Target, the head-tail connector protein from Shewanella: MYIVTKRPELSPVSLKKVAQHLRISDENENEYLDSLILAATDYVEQYCNIKIMTTHMAMELNVKANQPVKLLFGDLKSVESVYVDDILLDKTEYKVSYIKKSITFNESAEVVINFIVGTDDVLEVPAAIKQAILLIIGTFYEHREQQTELNLKEIPFGVENLLAKYRCF

Starting design, a 68-residue minibinder: MLYLRDKYAVISILVEGETPEEALEKAKKEATKIAKKLGFKYFAGLPFNQDKGKHYYAVVIFRKIKSQ

Modelled complex:
Amino acid sequence: MYIVTKRPELSPVSLKKVAQHLRISDENENEYLDSLILAATDYVEQYCNIKIMTTHMAMELNVKANQPVKLLFGDLKSVESVYVDDILLDKTEYKVSYIKKSITFNESAEVVINFIVGTDDVLEVPAAIKQAILLIIGTFYEHREQQTELNLKEIPFGVENLLAKYRCF
Amino acid sequence: MLYLRDKYAVISILVEGETPEEALEKAKKEATKIAKKLGFKYFAGLPFNQDKGKHYYAVVIFRKIKSQ
């Protein structure tokens, strides 16, 4: 079981870039465009099973001694803390592998792992991910006023190809 | 997952169906129920088919209607 404990302050694409992409000059649409950025970013993160910008996570599970547990959701930035029965576990009681994106415990227990994934630098976000986000925003924007009931469409052509190598399951 | 803004809500839903068409219709029904319950008049969504199983993930945008 996992939860997001702190969401990123930054988005992978800026409001300015979105407005340029859609050729929008009306500042009254800025709040709506912000909502589209959130929606498209969430879509890509769910599709790929990653967090793009720096995201704080908590995961609760039963672990077995000396059996590695994979920390999902993309690039592992750090393990902040681990708790057993609400007591902070000493860092000598576990080992983190940033290459394998895993954590291994000395003893079996029910643990809560607080960890950080993603990047603080928008420039490190792959161009393909940014392009996929922009295409999805465009689809949401083009259909914004044509429906009085939900009309779900297939994802934009090319999005699946752009994201294929970033999927992390 | 629910994100709230001043004028908009963004809701993520996971829907299961045996065909893409069935999953789409289920997604429409679920999103419509949420819109009526929350008092929204406008929404859009974009589903995708997950690789494992017959699931459709929909990200739905609802426009909150303020009283005039």

All structures and binding outcomes here are model predictions, and experiments might show something different.

## Trial 1

The binder takes V10K, P47E, F48W and I61F together. Val10 rests on the target's Ser35 and Ala39, and Phe48 on its Tyr43 and Tyr47. Pro47 packs against target Leu152 and Lys153 and hydrogen-bonds through its backbone to Tyr43, while Ile61 has no steady contact.

The variant comes out behind the starting design in the prediction, with no reliable pose. New charge or added bulk could be responsible, but the mutations cannot be separated.

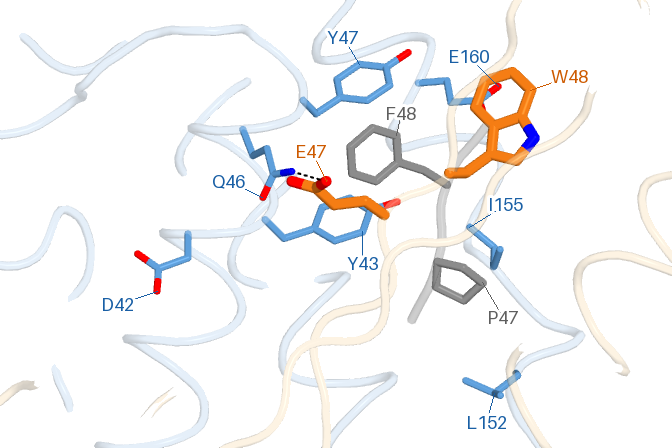
P47E and F48W near target Tyr43, Tyr47 and Leu152, with old side chains gray, new ones orange and target residues blue. Each close-up shows one of several predicted models, with close polar atoms joined by dashes; a bond that most other predictions lack is treated as absent in the text.

## Trial 2

Q50K and I61V change a loop residue and a strand residue of the binder, neither in steady contact with the target.

The pair comes out ahead in the prediction and becomes the incumbent, the design that subsequent mutations build on. Lys50 hydrogen-bonds to target Gln46, including its backbone, and Val61 packs on target Leu36 and Phe140. Lysine's reach and valine's compact fit could both contribute.

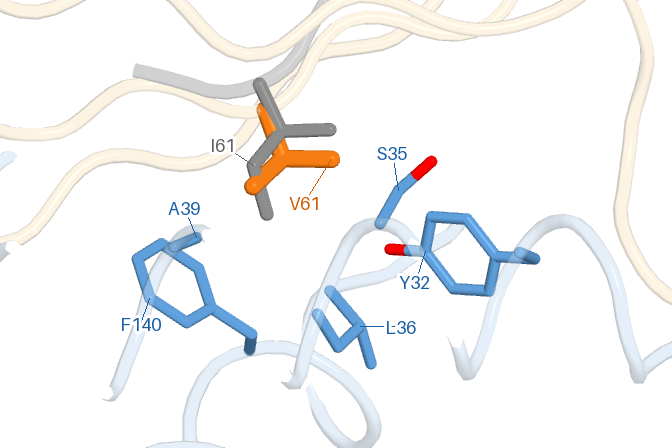
I61V with target Tyr32, Leu36 and Phe140.

## Trial 3

V10A shortens a side chain in the binder's second strand that lies against target Ser35 and Ala39.

In the prediction it comes out behind the incumbent, and no dependable pose emerges. These small helix residues probably leave a space that valine fills and alanine cannot.

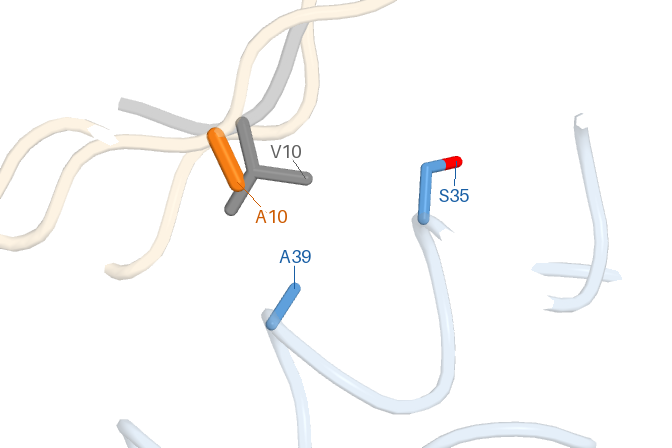
V10A beside target Ser35 and Ala39.

## Trial 4

A27R replaces a binder helix residue that grazes target Leu152, and A44V a strand residue packed on target Phe140.

This design comes out behind in the prediction, and its pose shifts. Arg27 hydrogen-bonds to target Asn151, but Val44 hardly reaches Phe140. Binder Tyr57 loses its contacts with target Asp42 and Gln46, and binder Val59 leaves target Ala39. Either larger side chain may be displacing the sheet.

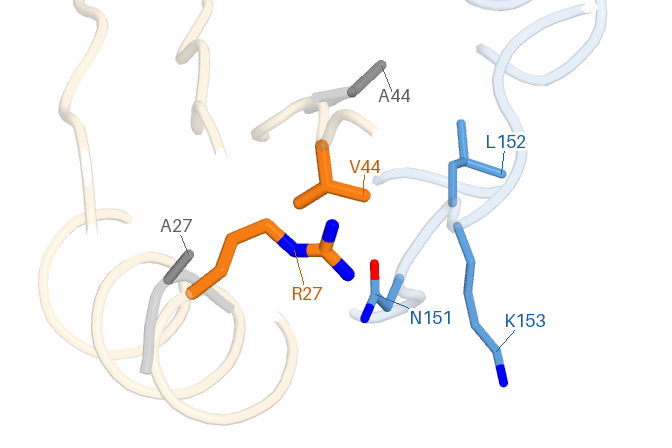
A44V and A27R near target Asn151, Leu152 and Lys153, with the old binder laid onto the new pose.

## Trial 5

F43L alters a residue in the binder's third strand that packs on target Leu150.

Leucine comes out ahead in the prediction and is carried forward. It packs on target Tyr32 and forms a backbone-to-backbone hydrogen bond with Leu150. Binder Pro20 and Leu46 also gain packing on target Lys153 and Pro156, respectively. The smaller side chain may let this target loop settle along the strand.

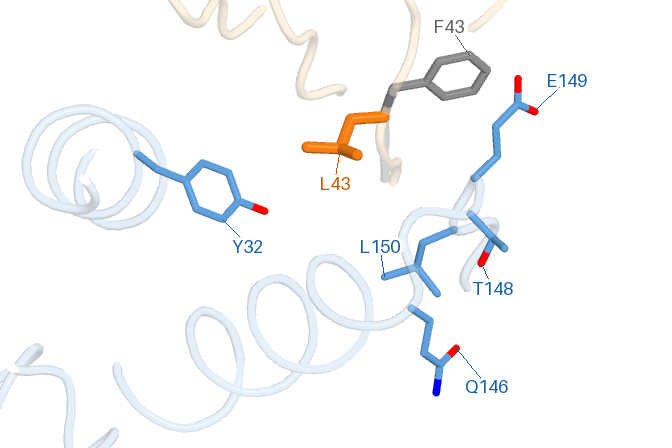
F43L among target Tyr32, Glu149 and Leu150.

## Trial 6

D6K is paired with P47E. Binder Asp6 hydrogen-bonds through its backbone to target Glu31, despite their like charges, and Pro47 now only brushes target Tyr43 and Leu152.

The prediction has the pair coming out far behind, without a reliable pose. Glu47 was also present when the pose failed in trial 1, which makes it a suspect, though Lys6 may contribute.

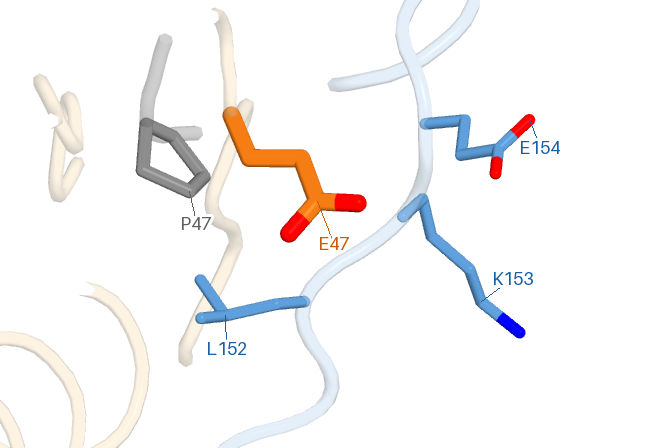
P47E near target Leu152, Lys153 and Glu154.

## Trial 7

D6E lengthens the binder's acidic residue beside target Glu31, while L24F enlarges a helix residue packed on target Asn151.

Together they come out ahead in the prediction, and both join the incumbent. Glu6 keeps the backbone bond and the like-charge pairing, and Phe24 has no steady contact. Binder Leu43 and Gly45 even lose their backbone bonds to target Leu150 and Leu152, so the contacts do not explain the gain.

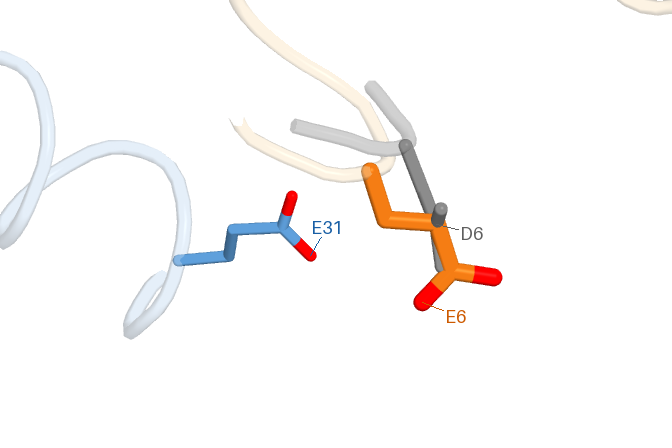
D6E beside target Glu31.

## Trial 8

P20K and P47V replace binder prolines. Pro20 skims target Lys153, while Pro47 packs on it and hydrogen-bonds through its backbone to target Tyr43.

The variant comes out behind in the prediction. Lys20 forms a salt bridge with target Glu154, and Val47 trades the Tyr43 bond for a backbone pairing with Lys153. Binder Tyr57 also stops packing on target Asp42. The new loop contacts may come at the expense of the target's helix.

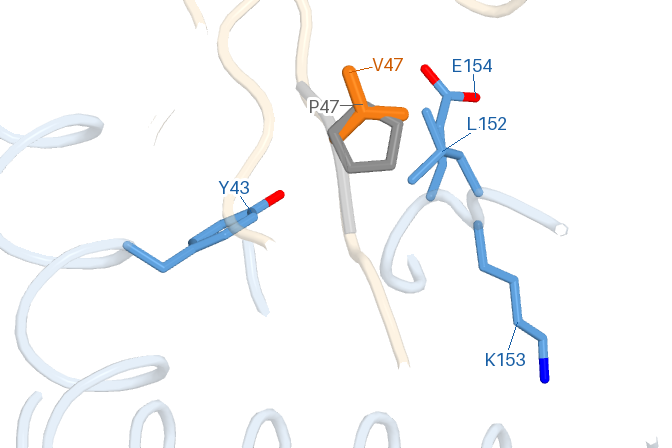
P47V with target Tyr43, Lys153 and Glu154.

## Trial 9

Y8W enlarges a binder aromatic lying on target Glu31 and Tyr32. It comes with E25G, at a helix position without steady target contact.

Far behind is where this pair comes out in the prediction. Trp8 packs on Glu31 and target Ser35 and hydrogen-bonds to Glu31's backbone, but leaves Tyr32. The backbone bonds from binder Glu6 and Lys7 to Glu31 vanish, as does Pro47's to target Tyr43. Tryptophan may disturb the fit, and glycine may weaken the binder's helix.

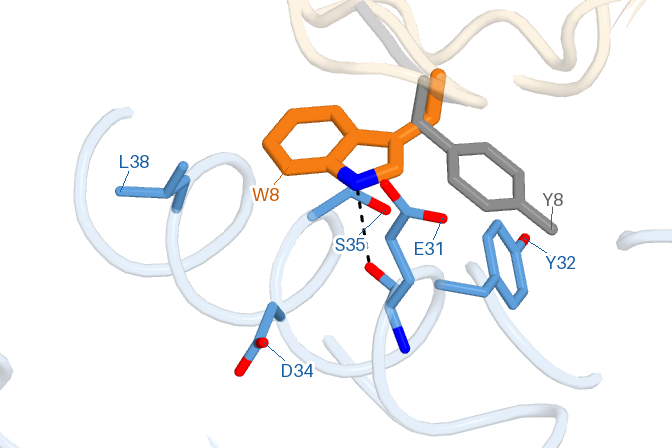
Y8W near target Glu31, Tyr32 and Ser35.

## Trial 10

F48Y adds a hydroxyl to the binder ring that packs on target Tyr43, Gln46 and Tyr47.

Small as it is, the mutation comes out far behind in the prediction. Tyr48 keeps both tyrosine contacts and hydrogen-bonds to the backbone of Gln46 and Tyr47, but its packing on Gln46 goes, as does that of binder Tyr57 on target Asp42. Accommodating the hydroxyl probably costs more than its bonds return.

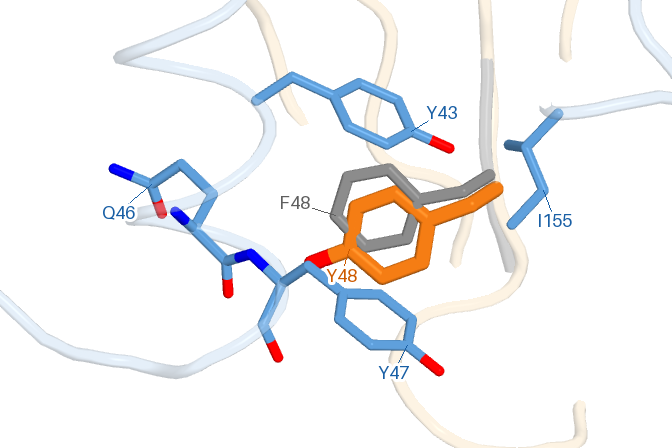
F48Y against target Tyr43, Gln46 and Tyr47.

## Trial 11

F48Y returns, on the same target patch, alongside F24L, which reverts a binder residue lacking steady contact.

This combination also comes out far behind in the prediction. Tyr48 now hydrogen-bonds to target Arg167 and again loses packing on target Gln46. Leu24 regains target Asn151, and the backbone bonds of binder Leu43 and Gly45 return. These extra bonds apparently cannot offset the tyrosine.

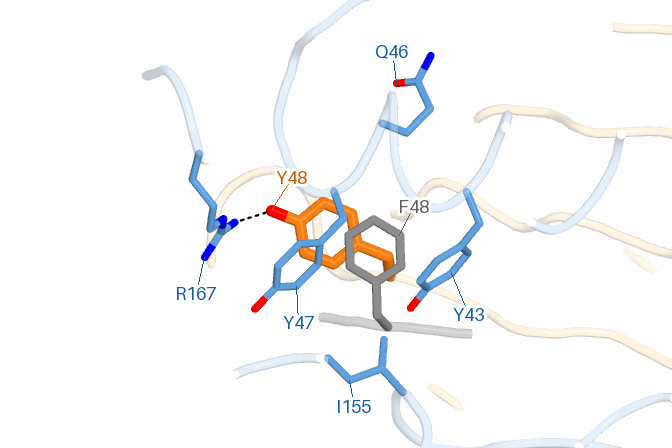
F48Y with target Tyr43, Tyr47 and Arg167.

## Trial 12

E6M removes the binder's negative charge beside target Glu31, and Y42M replaces a ring packed on target Gln147.

The methionines come out behind in the prediction. Met6 keeps the backbone bond to Glu31, while Met42 packs on target Glu149 instead. Any relief from charge repulsion is seemingly outweighed, perhaps by losing the ring.

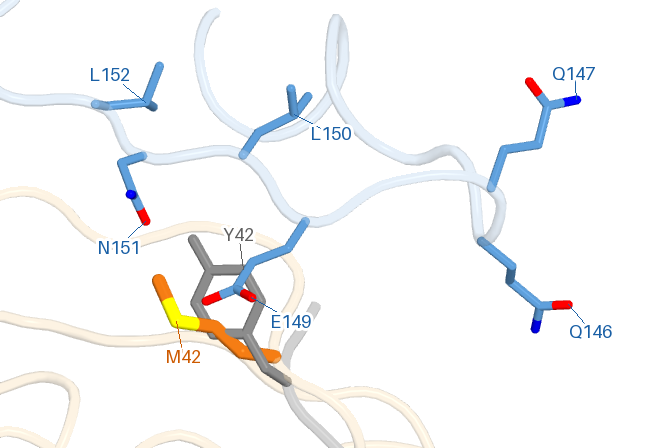
Y42M near target Gln147 and Glu149.

## Trial 13

L46W enlarges a binder strand residue nestled among target Tyr43, Ile136 and Phe140.

Tryptophan comes out far behind in the prediction. It keeps Tyr43 and Phe140 and reaches target His143 and Lys153, but loses Ile136. The ring is probably too large to sit in this hydrophobic pocket as leucine does.

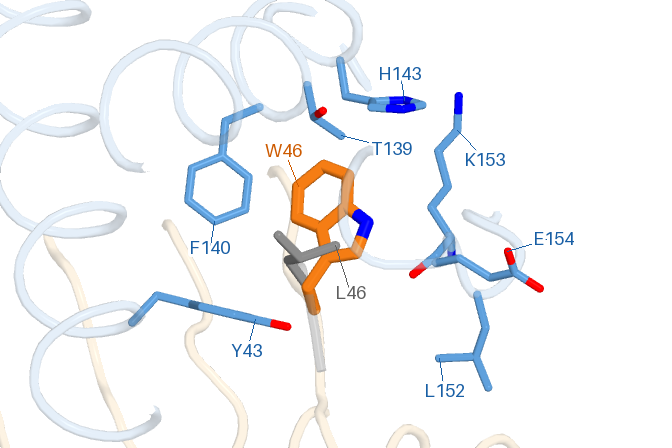
L46W among target Tyr43, Phe140, His143 and Lys153.

## Trial 14

E6L changes the binder residue whose backbone bonds to target Glu31, and L43I changes one packed on target Tyr32 and Arg144.

In the prediction, the result comes out far behind. Leu6 has no steady contact, and Ile43 merely grazes target Leu150. Binder Met1, Tyr3 and Lys7 lose contacts with target Asp42, Leu38 and Glu31, respectively. Either a hydrophobic loop residue or isoleucine's branching near the backbone could be loosening this region.

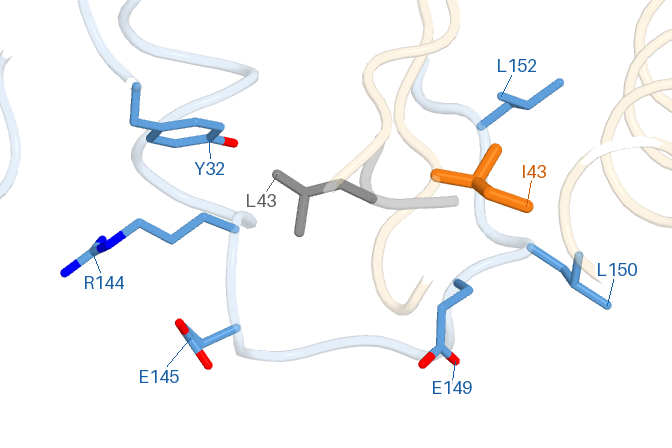
L43I near target Tyr32, Arg144 and Leu150.

## Trial 15

K50L replaces the binder lysine that hydrogen-bonds to the backbone of target Gln46.

Leucine comes out behind in the prediction, making only glancing contact with Gln46 and target Arg167. The site likely needs a long hydrogen-bond donor, which suggests Lys50 helped in trial 2.

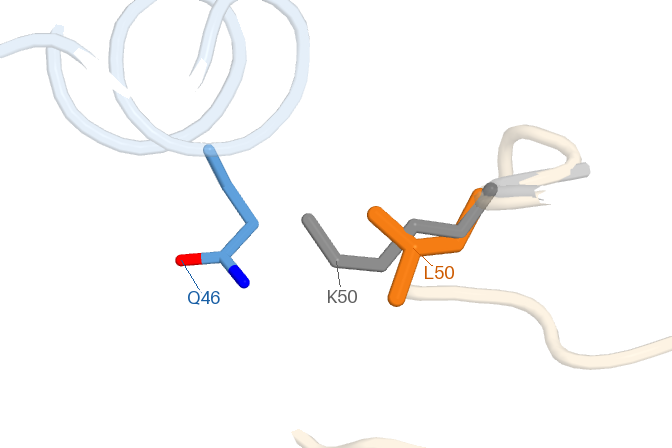
K50L beside target Gln46.

## Trial 16

Y8W is now tested alone, replacing the binder tyrosine on target Glu31 and Tyr32.

It comes out far behind in the prediction. Trp8 retains only Tyr32, and a new salt bridge from binder Arg5 to target Asp34 does not compensate. Tryptophan thus suffices for a large loss without E25G, perhaps because it cannot rest on both of tyrosine's partners at once.

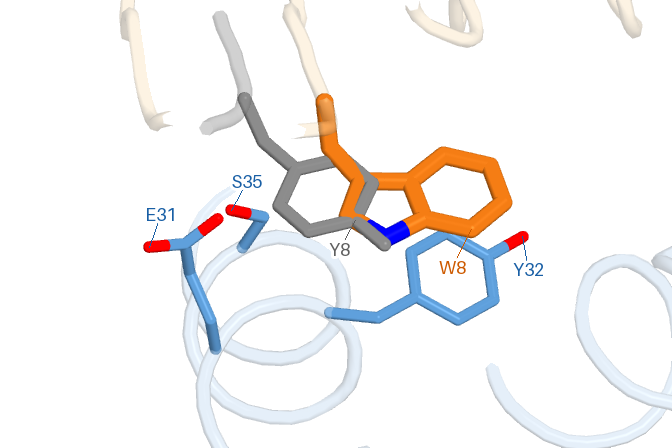
Y8W with target Glu31, Tyr32 and Ser35.

## Trial 17

S12N alters the binder serine hydrogen-bonded to target Asp42, and V59W the valine packed on target Ala39 and Tyr43.

The design comes out far behind in the prediction and has no trustworthy pose. Crowding of the target helix by tryptophan is plausible, although asparagine could also disrupt the Asp42 bond.

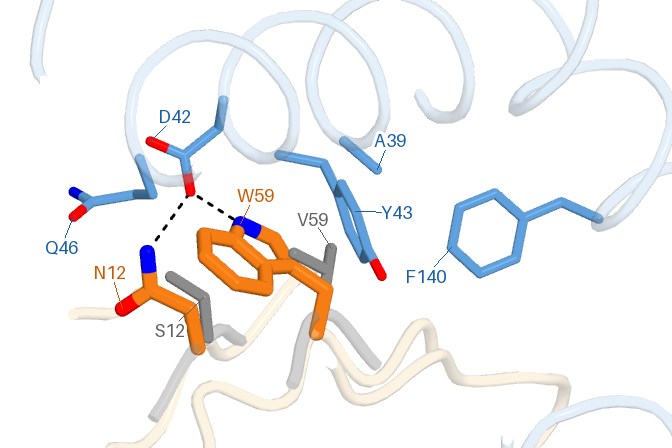
V59W and S12N near target Ala39, Asp42 and Tyr43.

## Trial 18

G45L adds a side chain where the binder's third strand lightly touches target Phe140 and Leu152.

The mutation comes out far behind in the prediction. Leu45 only brushes target Leu150 and Leu152, and binder Tyr57 loses its packing on target Asp42. There is probably little room for a side chain here.

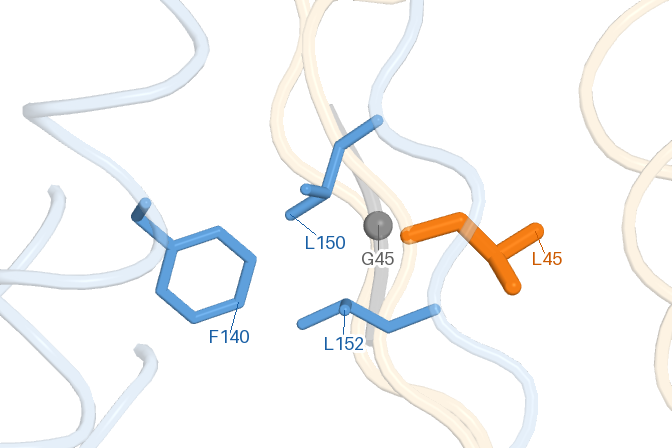
G45L among target Phe140, Leu150 and Leu152.

## Trial 19

E18D, P20K, H55L and V60F enter the binder together. Pro20 grazes target Lys153, and the others have no steady target contact.

The set comes out ahead in the prediction and is kept. Lys20 forms a salt bridge with target Glu154, while the other mutated residues still make no steady contact. Binder Asn49 gains a backbone hydrogen bond to target Arg167, and binder Lys50 a hydrogen bond to target Asn49. The salt bridge may help, but it also appeared with P47V in trial 8, and effects on the binder's fold cannot be excluded.

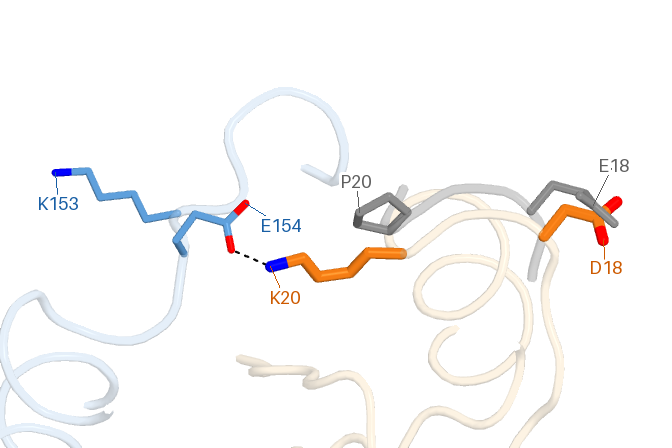
P20K and E18D near target Lys153 and Glu154.

## What the target wants

The best design overall carries D6E, E18D, P20K, L24F, F43L, Q50K, H55L, V60F and I61V: MLYLREKYAVISILVEGDTKEEAFEKAKKEATKIAKKLGFKYLAGLPFNKDKGKLYYAVFVFRKIKSQ

It comes out far ahead of the starting design in the prediction, with a confidently modelled interface.

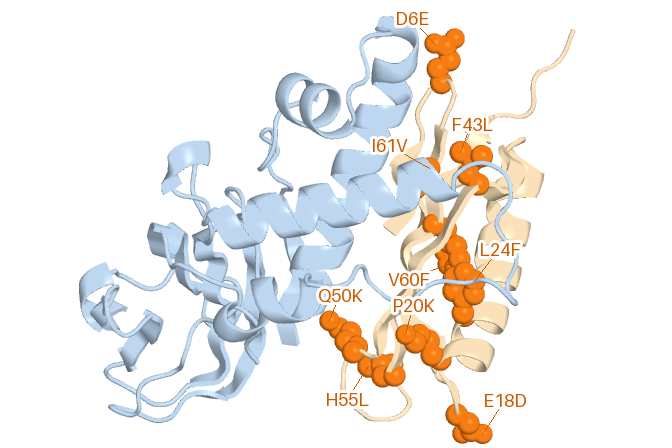
The final complex, with the target pale blue, the binder pale orange and side chains that differ from the start as orange spheres.

The predictions favor a closely fitted binder sheet against the target's helices. Its core uses modest hydrophobic side chains: Val10 on target Ser35 and Ala39, Leu43 on target Tyr32 and Arg144, and Leu46 on target Tyr43, Thr139 and Phe140. Binder Ala44, Val59 and Val61 also pack on Phe140, with Gly45 leaving room nearby. On either side, the preferred rings are binder Tyr8 on target Glu31 and Tyr32, and binder Phe48 on target Tyr43, Gln46 and Tyr47.

Among polar contacts, the predictions favor a long donor such as binder Lys50 at target Gln46. The best design also keeps binder Ser12 and Tyr57 bonded to target Asp42, the backbones of binder Glu6 and Lys7 bonded to target Glu31, and binder Lys20 and Lys28 paired with target Glu154 and Glu149.

Single mutations argue against tryptophan at binder positions 8 and 46, alanine at 10, leucine at 45 and 50, and tyrosine at 48. Replacing binder Pro47 or enlarging Ala44 or Val59 also looks risky, though these were tested only in combination. Above all, the predictions favor preserving the sheet's fit, since added hydrogen bonds repeatedly fail to make up for disturbed packing.